The target was an AAA-ATPase from Desulfamplus magnetovallimortis, possibly a single domain of it, with this sequence: MRAIYASIPNILESKRDEAYFHTIFYLMVSASGVTARSEVLTCKGRIDMVVEFKDKVYIIEFKCGRSSDEAIKQIRSKKYADSYLQQGKTIHLMGINFDIESRNISDWKHELF

Its binding site was a largely hydrophobic surface of helix and strands, bordered by polar residues. The starting design was a 63-residue, three-helix minibinder: MSRFPRTPEELSEYLEEFEPEDAFIQGALHGAAAALNGDPELYRIYREKFLRSKAKIEEEERR

Backbone model:
Amino acid sequence: MRAIYASIPNILESKRDEAYFHTIFYLMVSASGVTARSEVLTCKGRIDMVVEFKDKVYIIEFKCGRSSDEAIKQIRSKKYADSYLQQGKTIHLMGINFDIESRNISDWKHELF
Amino acid sequence: MSRFPRTPEELSEYLEEFEPEDAFIQGALHGAAAALNGDPELYRIYREKFLRSKAKIEEEERR
Repeated sequence: MRAIYASIPNILESKRDEAYFHTIFYLMVSASGVTARSEVLTCKGRIDMVVEFKDKVYIIEFKCGRSSDEAIKQIRSKKYADSYLQQGKTIHLMGINFDIESRNISDWKHELF
Repeated sequence: MSRFPRTPEELSEYLEEFEPEDAFIQGALHGAAAALNGDPELYRIYREKFLRSKAKIEEEERR
């Protein structure tokens, strides 16, 4: 039981920390009165976060223990921007990588669509 | 790939070269990370940048 017990906390801590990061970010944006949507369903997948302004929309994908490049690649390959093409807003793509060991952002990337 | 700023001063300089919306999101991201790590001083710095950027966005949207 101790070996199983030790393994379970490590996995739970990793997922808990990532979930807390996403939640704190979402709450900071939403509480400010800016439109934020989490887990937005599309026909090709689920967008982690969308933040909308008057003239800009940000499509944000988070990775954990990977890279911001992989996040951007997913946004593009899943065609997440397609649903926003007709809004007349500038579409911004952001990939964010959360590093488990440091419990912090390791890298991020910002591209215009 | 952008170089990740490592100090509040580096982040502040980095964010001041962006549009207010970019700075708002980056401030919220770094603030969330600071809050997760239990760093109240760093959190206050990023929260201040976040709120300043929001105020700039509101001013621009009212015009």

The binder's second helix laid Ile25, Leu29 and Ala32 against a patch that included target Phe21, Phe25 and Ile96. One end of this helix met target Lys56 and Tyr58, and the other reached target Arg103. All structures and outcomes described here were computed from models of the interface, not measured.

The first variant changed binder isoleucine 25 to tyrosine, alanine 28 to glutamate, leucine 29 to tyrosine and alanine 32 to methionine. It was predicted to bind far more weakly than the start, which remained the working design. All four original residues had touched target Phe25. No reliable pose emerged, but added bulk and charge probably suited this hydrophobic patch poorly.

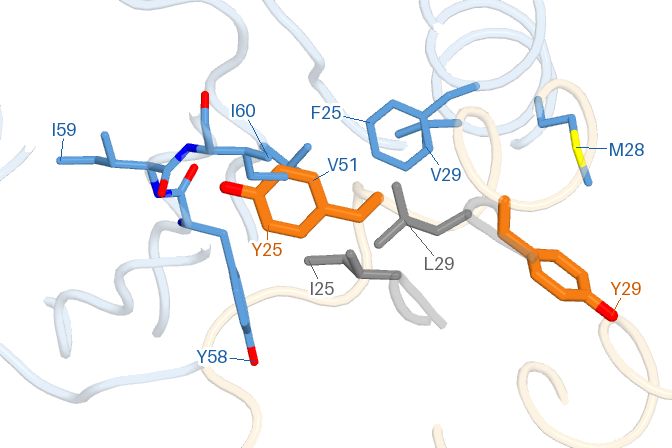
Isoleucine 25 to tyrosine and leucine 29 to tyrosine are overlaid on the earlier pose, with old side chains gray, new ones orange and target residues, including Phe25 and Tyr58, blue. Here and below, any dashes link polar atoms that lie close in one sampled model; the discussion ignores those that don't recur across predictions.

Changing methionine 1 to leucine, alanine 28 to glycine and asparagine 37 to arginine improved predicted binding. Arg37 kept the hydrogen bond to the backbone of target Arg103 and added one to target Asn104. Gly28 only grazed target Phe25, and Leu1 made no lasting contact. Arginine's reach, or the room left by glycine, may have helped, though neither was tested alone. This variant became the working design.

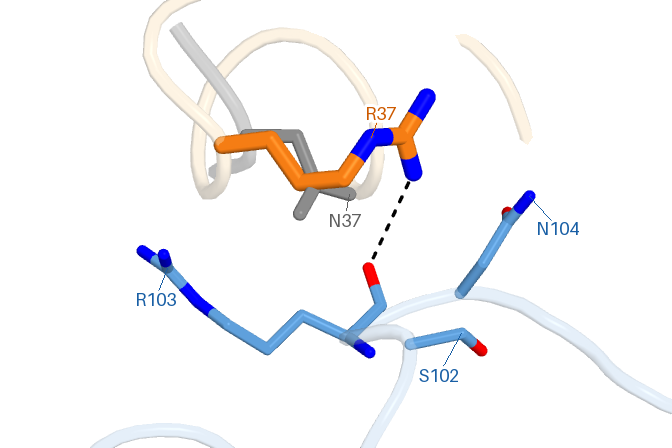
Asparagine 37 to arginine is shown beside target Ser102, Arg103 and Asn104.

Glutamate 21 to valine, aspartate 22 to proline, isoleucine 25 to lysine and leucine 29 to alanine were together expected to reduce affinity greatly. The variant could not be placed with confidence. It removed the side chains that had formed a salt bridge with target Lys56 and a hydrogen bond with target Tyr58, and put a charge where isoleucine had met hydrophobic partners.

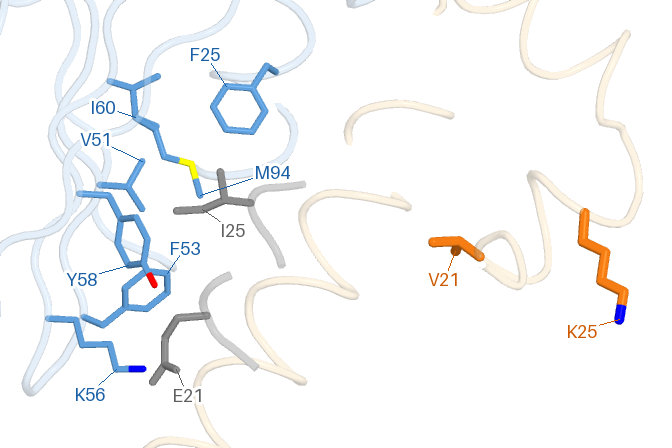
Isoleucine 25 to lysine and glutamate 21 to valine are overlaid on the earlier pose near target Phe53, Lys56 and Tyr58.

A variant with alanine 33 to tyrosine, leucine 36 to tyrosine and glutamate 61 to tryptophan was strongly disfavored by the calculation. Tyr36 formed hydrogen bonds with target Asp17 and Arg103, but position 33 left target Phe21, and hydrogen bonds to target Lys54 and Asn104 disappeared. The new polar contacts apparently did not offset these losses.

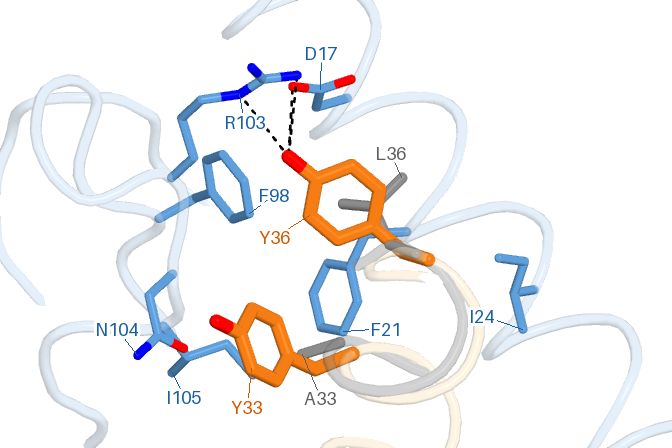
Leucine 36 to tyrosine and alanine 33 to tyrosine appear with target Asp17, Phe21 and Arg103.

With tyrosine 14 to isoleucine, glutamate 21 to isoleucine, alanine 33 to valine and arginine 37 to glutamate, predicted binding fell sharply. Ile14 lost contact with target Trp108, and Ile21 kept its neighbors but could not form the salt bridge to target Lys56. Glu37 gained a salt bridge to target Arg103 while giving up arginine's hydrogen bonds.

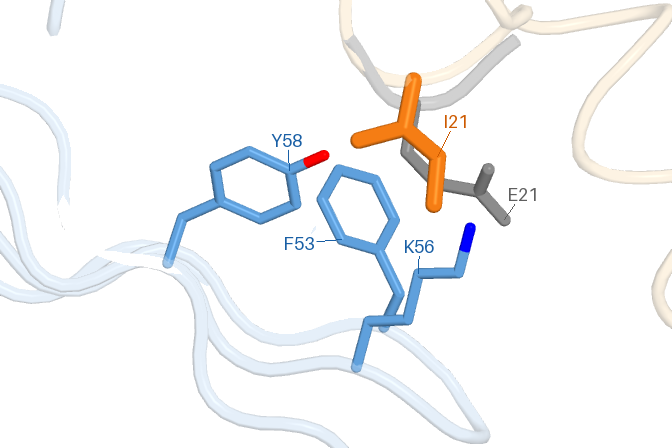
Glutamate 21 to isoleucine is shown against target Phe53, Lys56 and Tyr58.

The variant combining aspartate 22 to tryptophan, leucine 29 to isoleucine and alanine 32 to isoleucine was predicted to bind much more weakly. Each new side chain touched more of the target, yet binder Ala33, Ala35 and Leu36 lost contact with target Phe21, Ile24 and Tyr20, respectively. Bulkier or β-branched residues may have propped that end of the helix away.

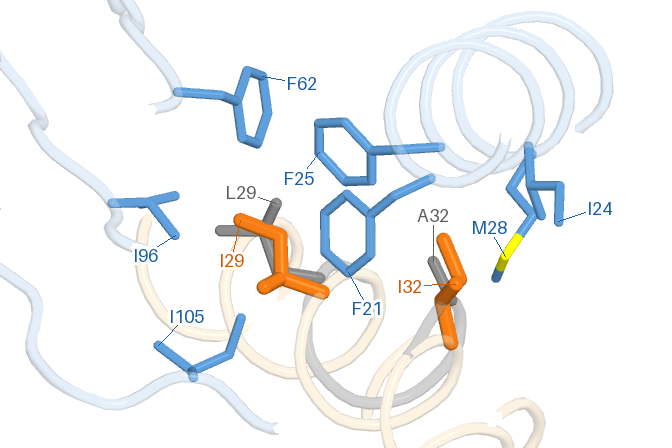
Leucine 29 to isoleucine and alanine 32 to isoleucine appear among target Phe21, Ile24 and Phe25.

Changing glutamate 19 to glutamine, glutamate 21 to aspartate, alanine 33 to serine and lysine 54 to threonine greatly reduced predicted binding. No dependable pose was available to explain this. The shorter residues at 21 and 54 may have failed to reach their former partners, target Lys56 and the backbone of target Ser32.

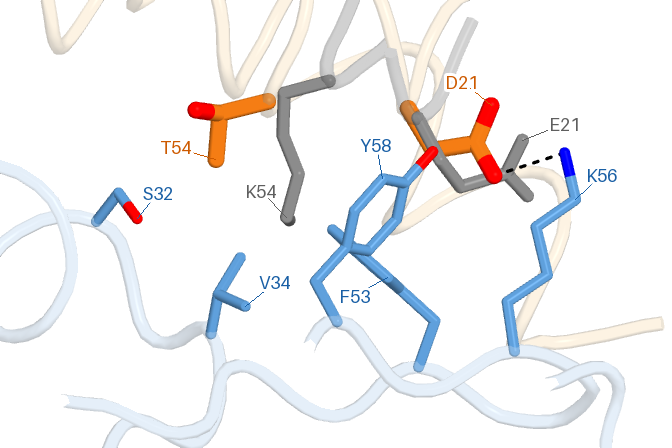
Glutamate 21 to aspartate and lysine 54 to threonine are shown with target Ser32, Val34 and Lys56.

Alanine 32 to tryptophan, alanine 35 to phenylalanine and phenylalanine 50 to tryptophan were expected to lower affinity steeply. Trp32 lost contact with target Phe25, Phe35 with target Ile24, and Trp50 with target Val29. The larger rings probably could not fit where the binder lay close against the target helix.

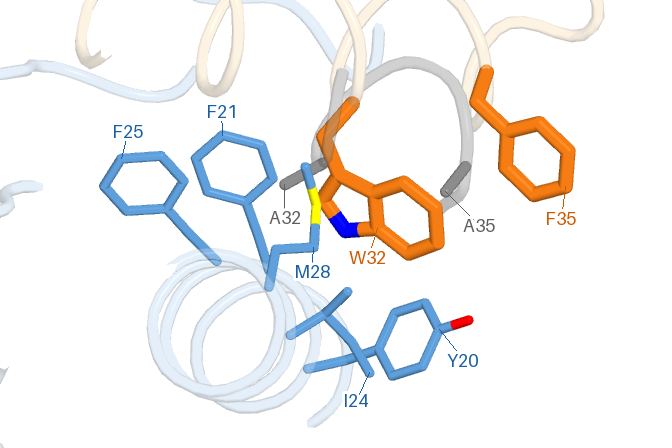
Alanine 32 to tryptophan and alanine 35 to phenylalanine appear beside target Phe21, Ile24 and Met28.

A variant carrying glutamate 21 to glycine, alanine 33 to threonine and glutamate 61 to isoleucine was predicted to bind more weakly. Thr33 added a hydrogen bond to target Asn104. However, the salt bridge to target Lys56 and the hydrogen bonds to target Lys54 vanished with the glutamates, which likely outweighed that gain.

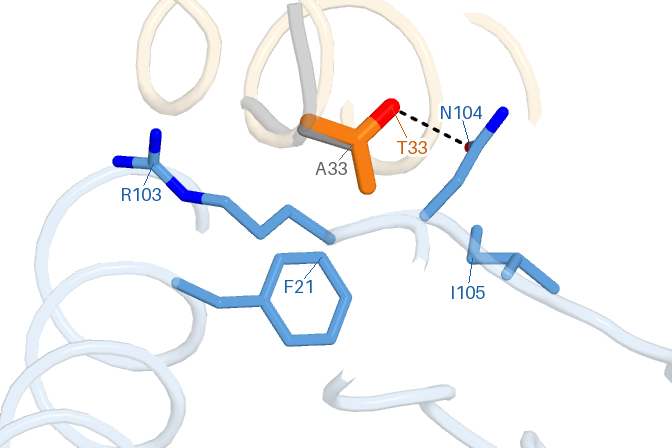
Alanine 33 to threonine is shown with target Phe21, Asn104 and Ile105.

With leucine 29 to phenylalanine, arginine 37 to lysine and glutamate 61 to methionine, predicted binding was reduced. Phe29 reached a wider hydrophobic area but lost target Phe62. Lys37 preserved arginine's charge without its hydrogen bonds, and Met61 scarcely met target Lys54, so the cost may have arisen at the polar edges.

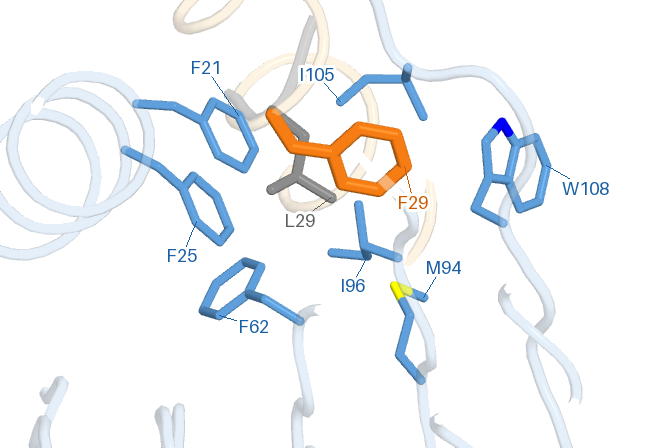
Leucine 29 to phenylalanine appears among target Phe25, Phe62, Ile96 and Trp108.

The combination of arginine 3 to tyrosine, glutamate 19 to leucine, glutamine 26 to tyrosine and histidine 30 to arginine was favored by the calculation. Tyr26 rested on target Trp108, as glutamine had, while binder Leu11 and Leu15 newly joined it there and Asp22 gained a hydrogen bond to target His110. Tyr3 and Leu19 had no stable target contacts, and Arg30 only brushed target Ile105. Fuller burial of the tryptophan was a plausible cause, although no single change could be credited. This variant became the working design.

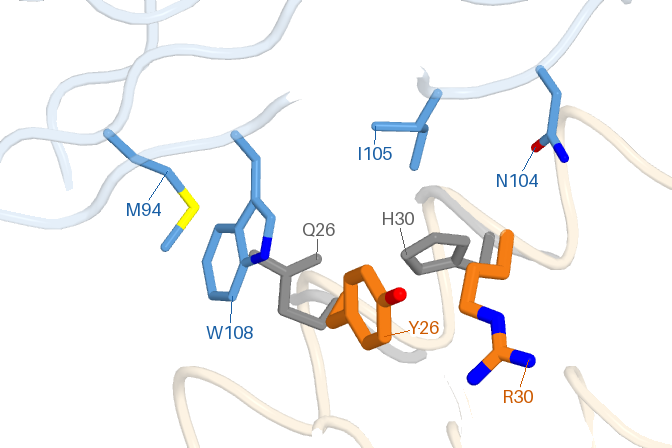
Glutamine 26 to tyrosine and histidine 30 to arginine are shown near target Ile105 and Trp108.

Changing leucine 36 to valine, lysine 56 to glutamate and glutamate 58 to aspartate was expected to reduce affinity severely. The resulting pose was uncertain. Of the original residues, only Leu36 had steadily engaged the target, at Asp17, Tyr20, Phe98 and Arg103, making its shortening the likeliest cause.

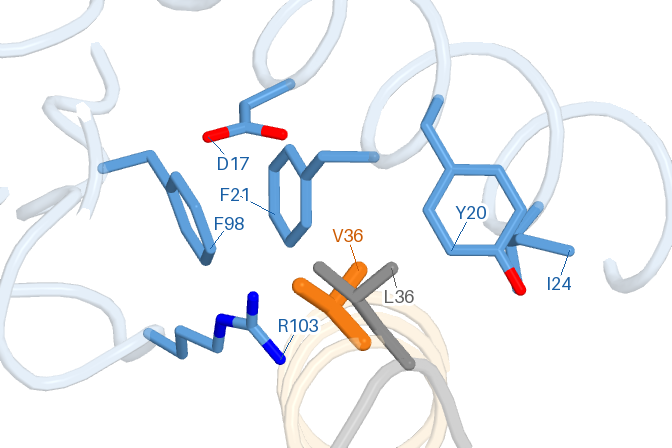
Leucine 36 to valine appears with target Asp17, Tyr20, Phe98 and Arg103.

A variant with serine 12 to aspartate, alanine 35 to valine and leucine 36 to valine was predicted to bind far more weakly. Both valines touched the target and Asp12 did not, but the binder shifted, and its Leu11 and Leu15 left target Trp108. Valine branches close to the backbone and may have fitted this end of the helix poorly.

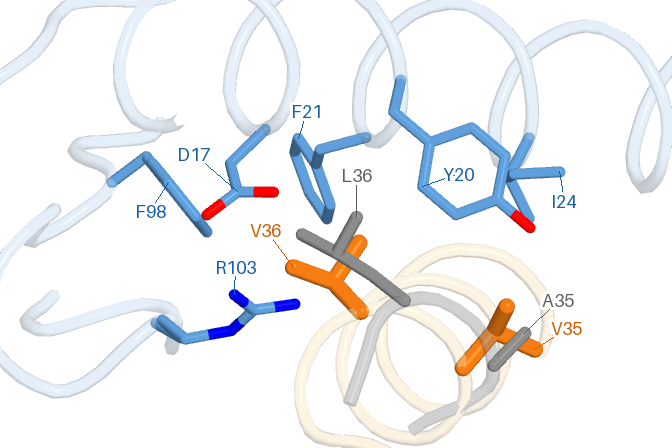
Leucine 36 to valine and alanine 35 to valine are shown beside target Tyr20, Ile24 and Phe98.

Leucine 29 to lysine, alanine 32 to methionine and glutamate 61 to valine together caused a large drop in predicted binding. No trustworthy pose was found. Leu29 had sat among target Phe21, Phe25, Phe62, Ile96 and Ile105, where burying a charged amine would presumably be costly, and methionine may have crowded the space alanine had filled.

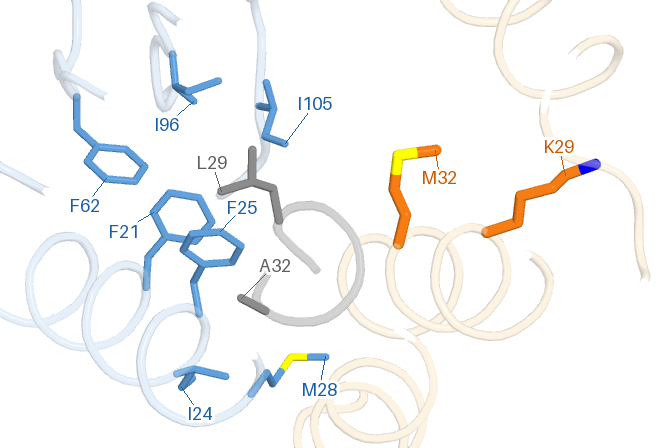
Alanine 32 to methionine and leucine 29 to lysine are overlaid on the earlier pose among target Phe21, Phe25 and Phe62.

The set of glycine 28 to glutamate, leucine 29 to methionine and arginine 30 to methionine was heavily disfavored by the calculation. Its placement remained unresolved. Gly28 had lain next to target Phe25 and Met28, a nonpolar surface that probably offered a carboxylate neither room nor a partner.

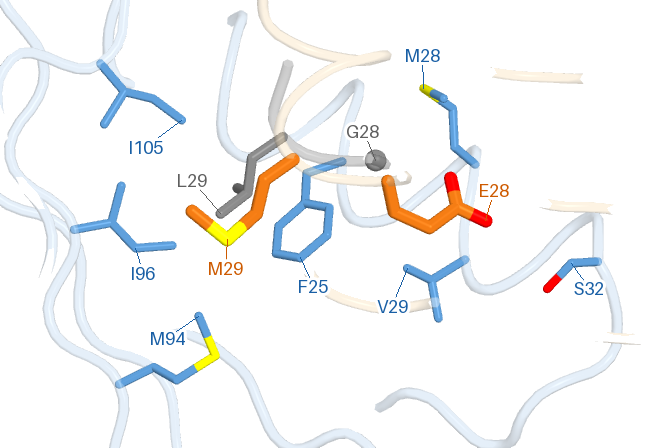
Leucine 29 to methionine and glycine 28 to glutamate appear near target Phe25, Met28 and Ile96.

With leucine 11 to glutamine, tyrosine 43 to glycine and arginine 63 to aspartate, predicted binding was greatly reduced. Gln11 hardly reached target Trp108, Gly43 lost target Met28, and Asp63 gave up a marginal contact with target Lys54. This suggested that packing from the flanking helices also mattered, though glycine may have destabilized its helix as well.

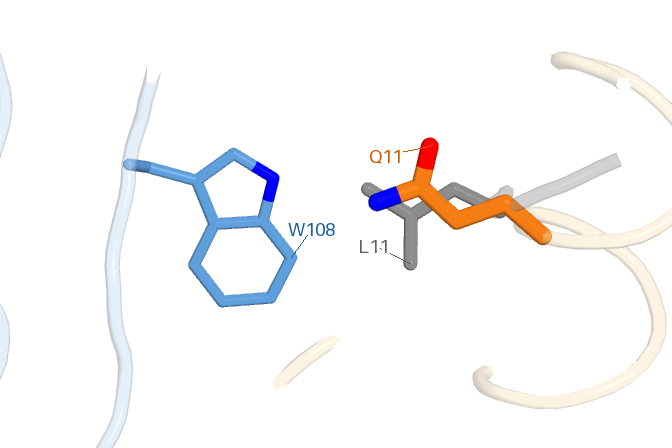
Leucine 11 to glutamine is shown beside target Trp108.

Changing glutamate 21 to arginine, aspartate 22 to lysine and leucine 29 to proline was expected to weaken binding greatly. The model gave no reliable pose. Positive charges replaced the acidic partners of target Lys56, Tyr58 and His110, and proline probably disrupted the middle of the main binding helix.

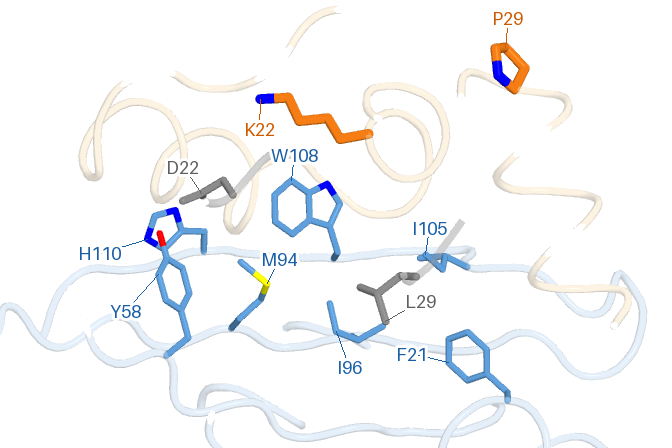
Leucine 29 to proline and aspartate 22 to lysine are overlaid on the earlier pose near target Tyr58, Ile96 and His110.

The best design overall carried forward Leu1, Gly28 and Arg37, followed by Tyr3, Leu19, Tyr26 and Arg30. It had a confidently modelled interface and was predicted to bind more tightly than the start. Its sequence was: LSYFPRTPEELSEYLEEFLPEDAFIYGGLRGAAAALRGDPELYRIYREKFLRSKAKIEEEERR

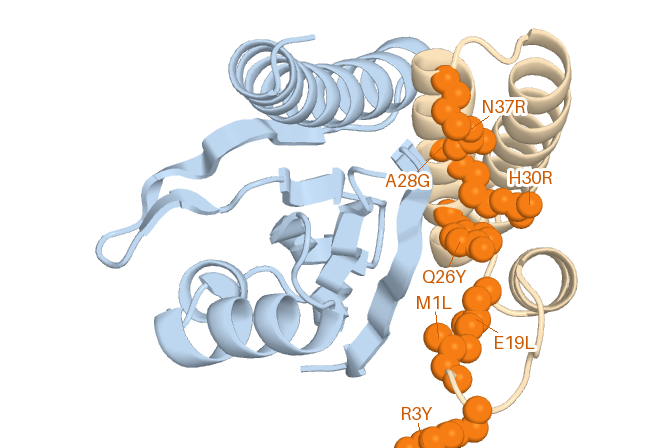
The whole final complex is shown with the target pale blue, the binder pale orange and the side chains that differ from the start as orange spheres.

Because changes always came in groups, the preferences of single positions remained inferences. The predictions favored a hydrophobic face on the binder's second helix: Phe24, Ile25, Leu29 and Leu36, interspersed with glycine at 28 and alanine at 32, 33 and 35 to allow close approach. Binder Leu11, Leu15 and Tyr26 covered target Trp108, while the rings of binder Tyr43 and Phe50 covered target Met28.

At the edges, the predictions favored glutamate at 21 for target Lys56, aspartate at 22 for target Tyr58 and His110, arginine at 37 for target Arg103 and Asn104, and glutamate at 61 for target Lys54. They disfavored variants that put charge at binder positions 25, 28 or 29, enlarged the small residues, replaced Leu29 or Leu36, or traded the polar anchors for hydrophobic side chains.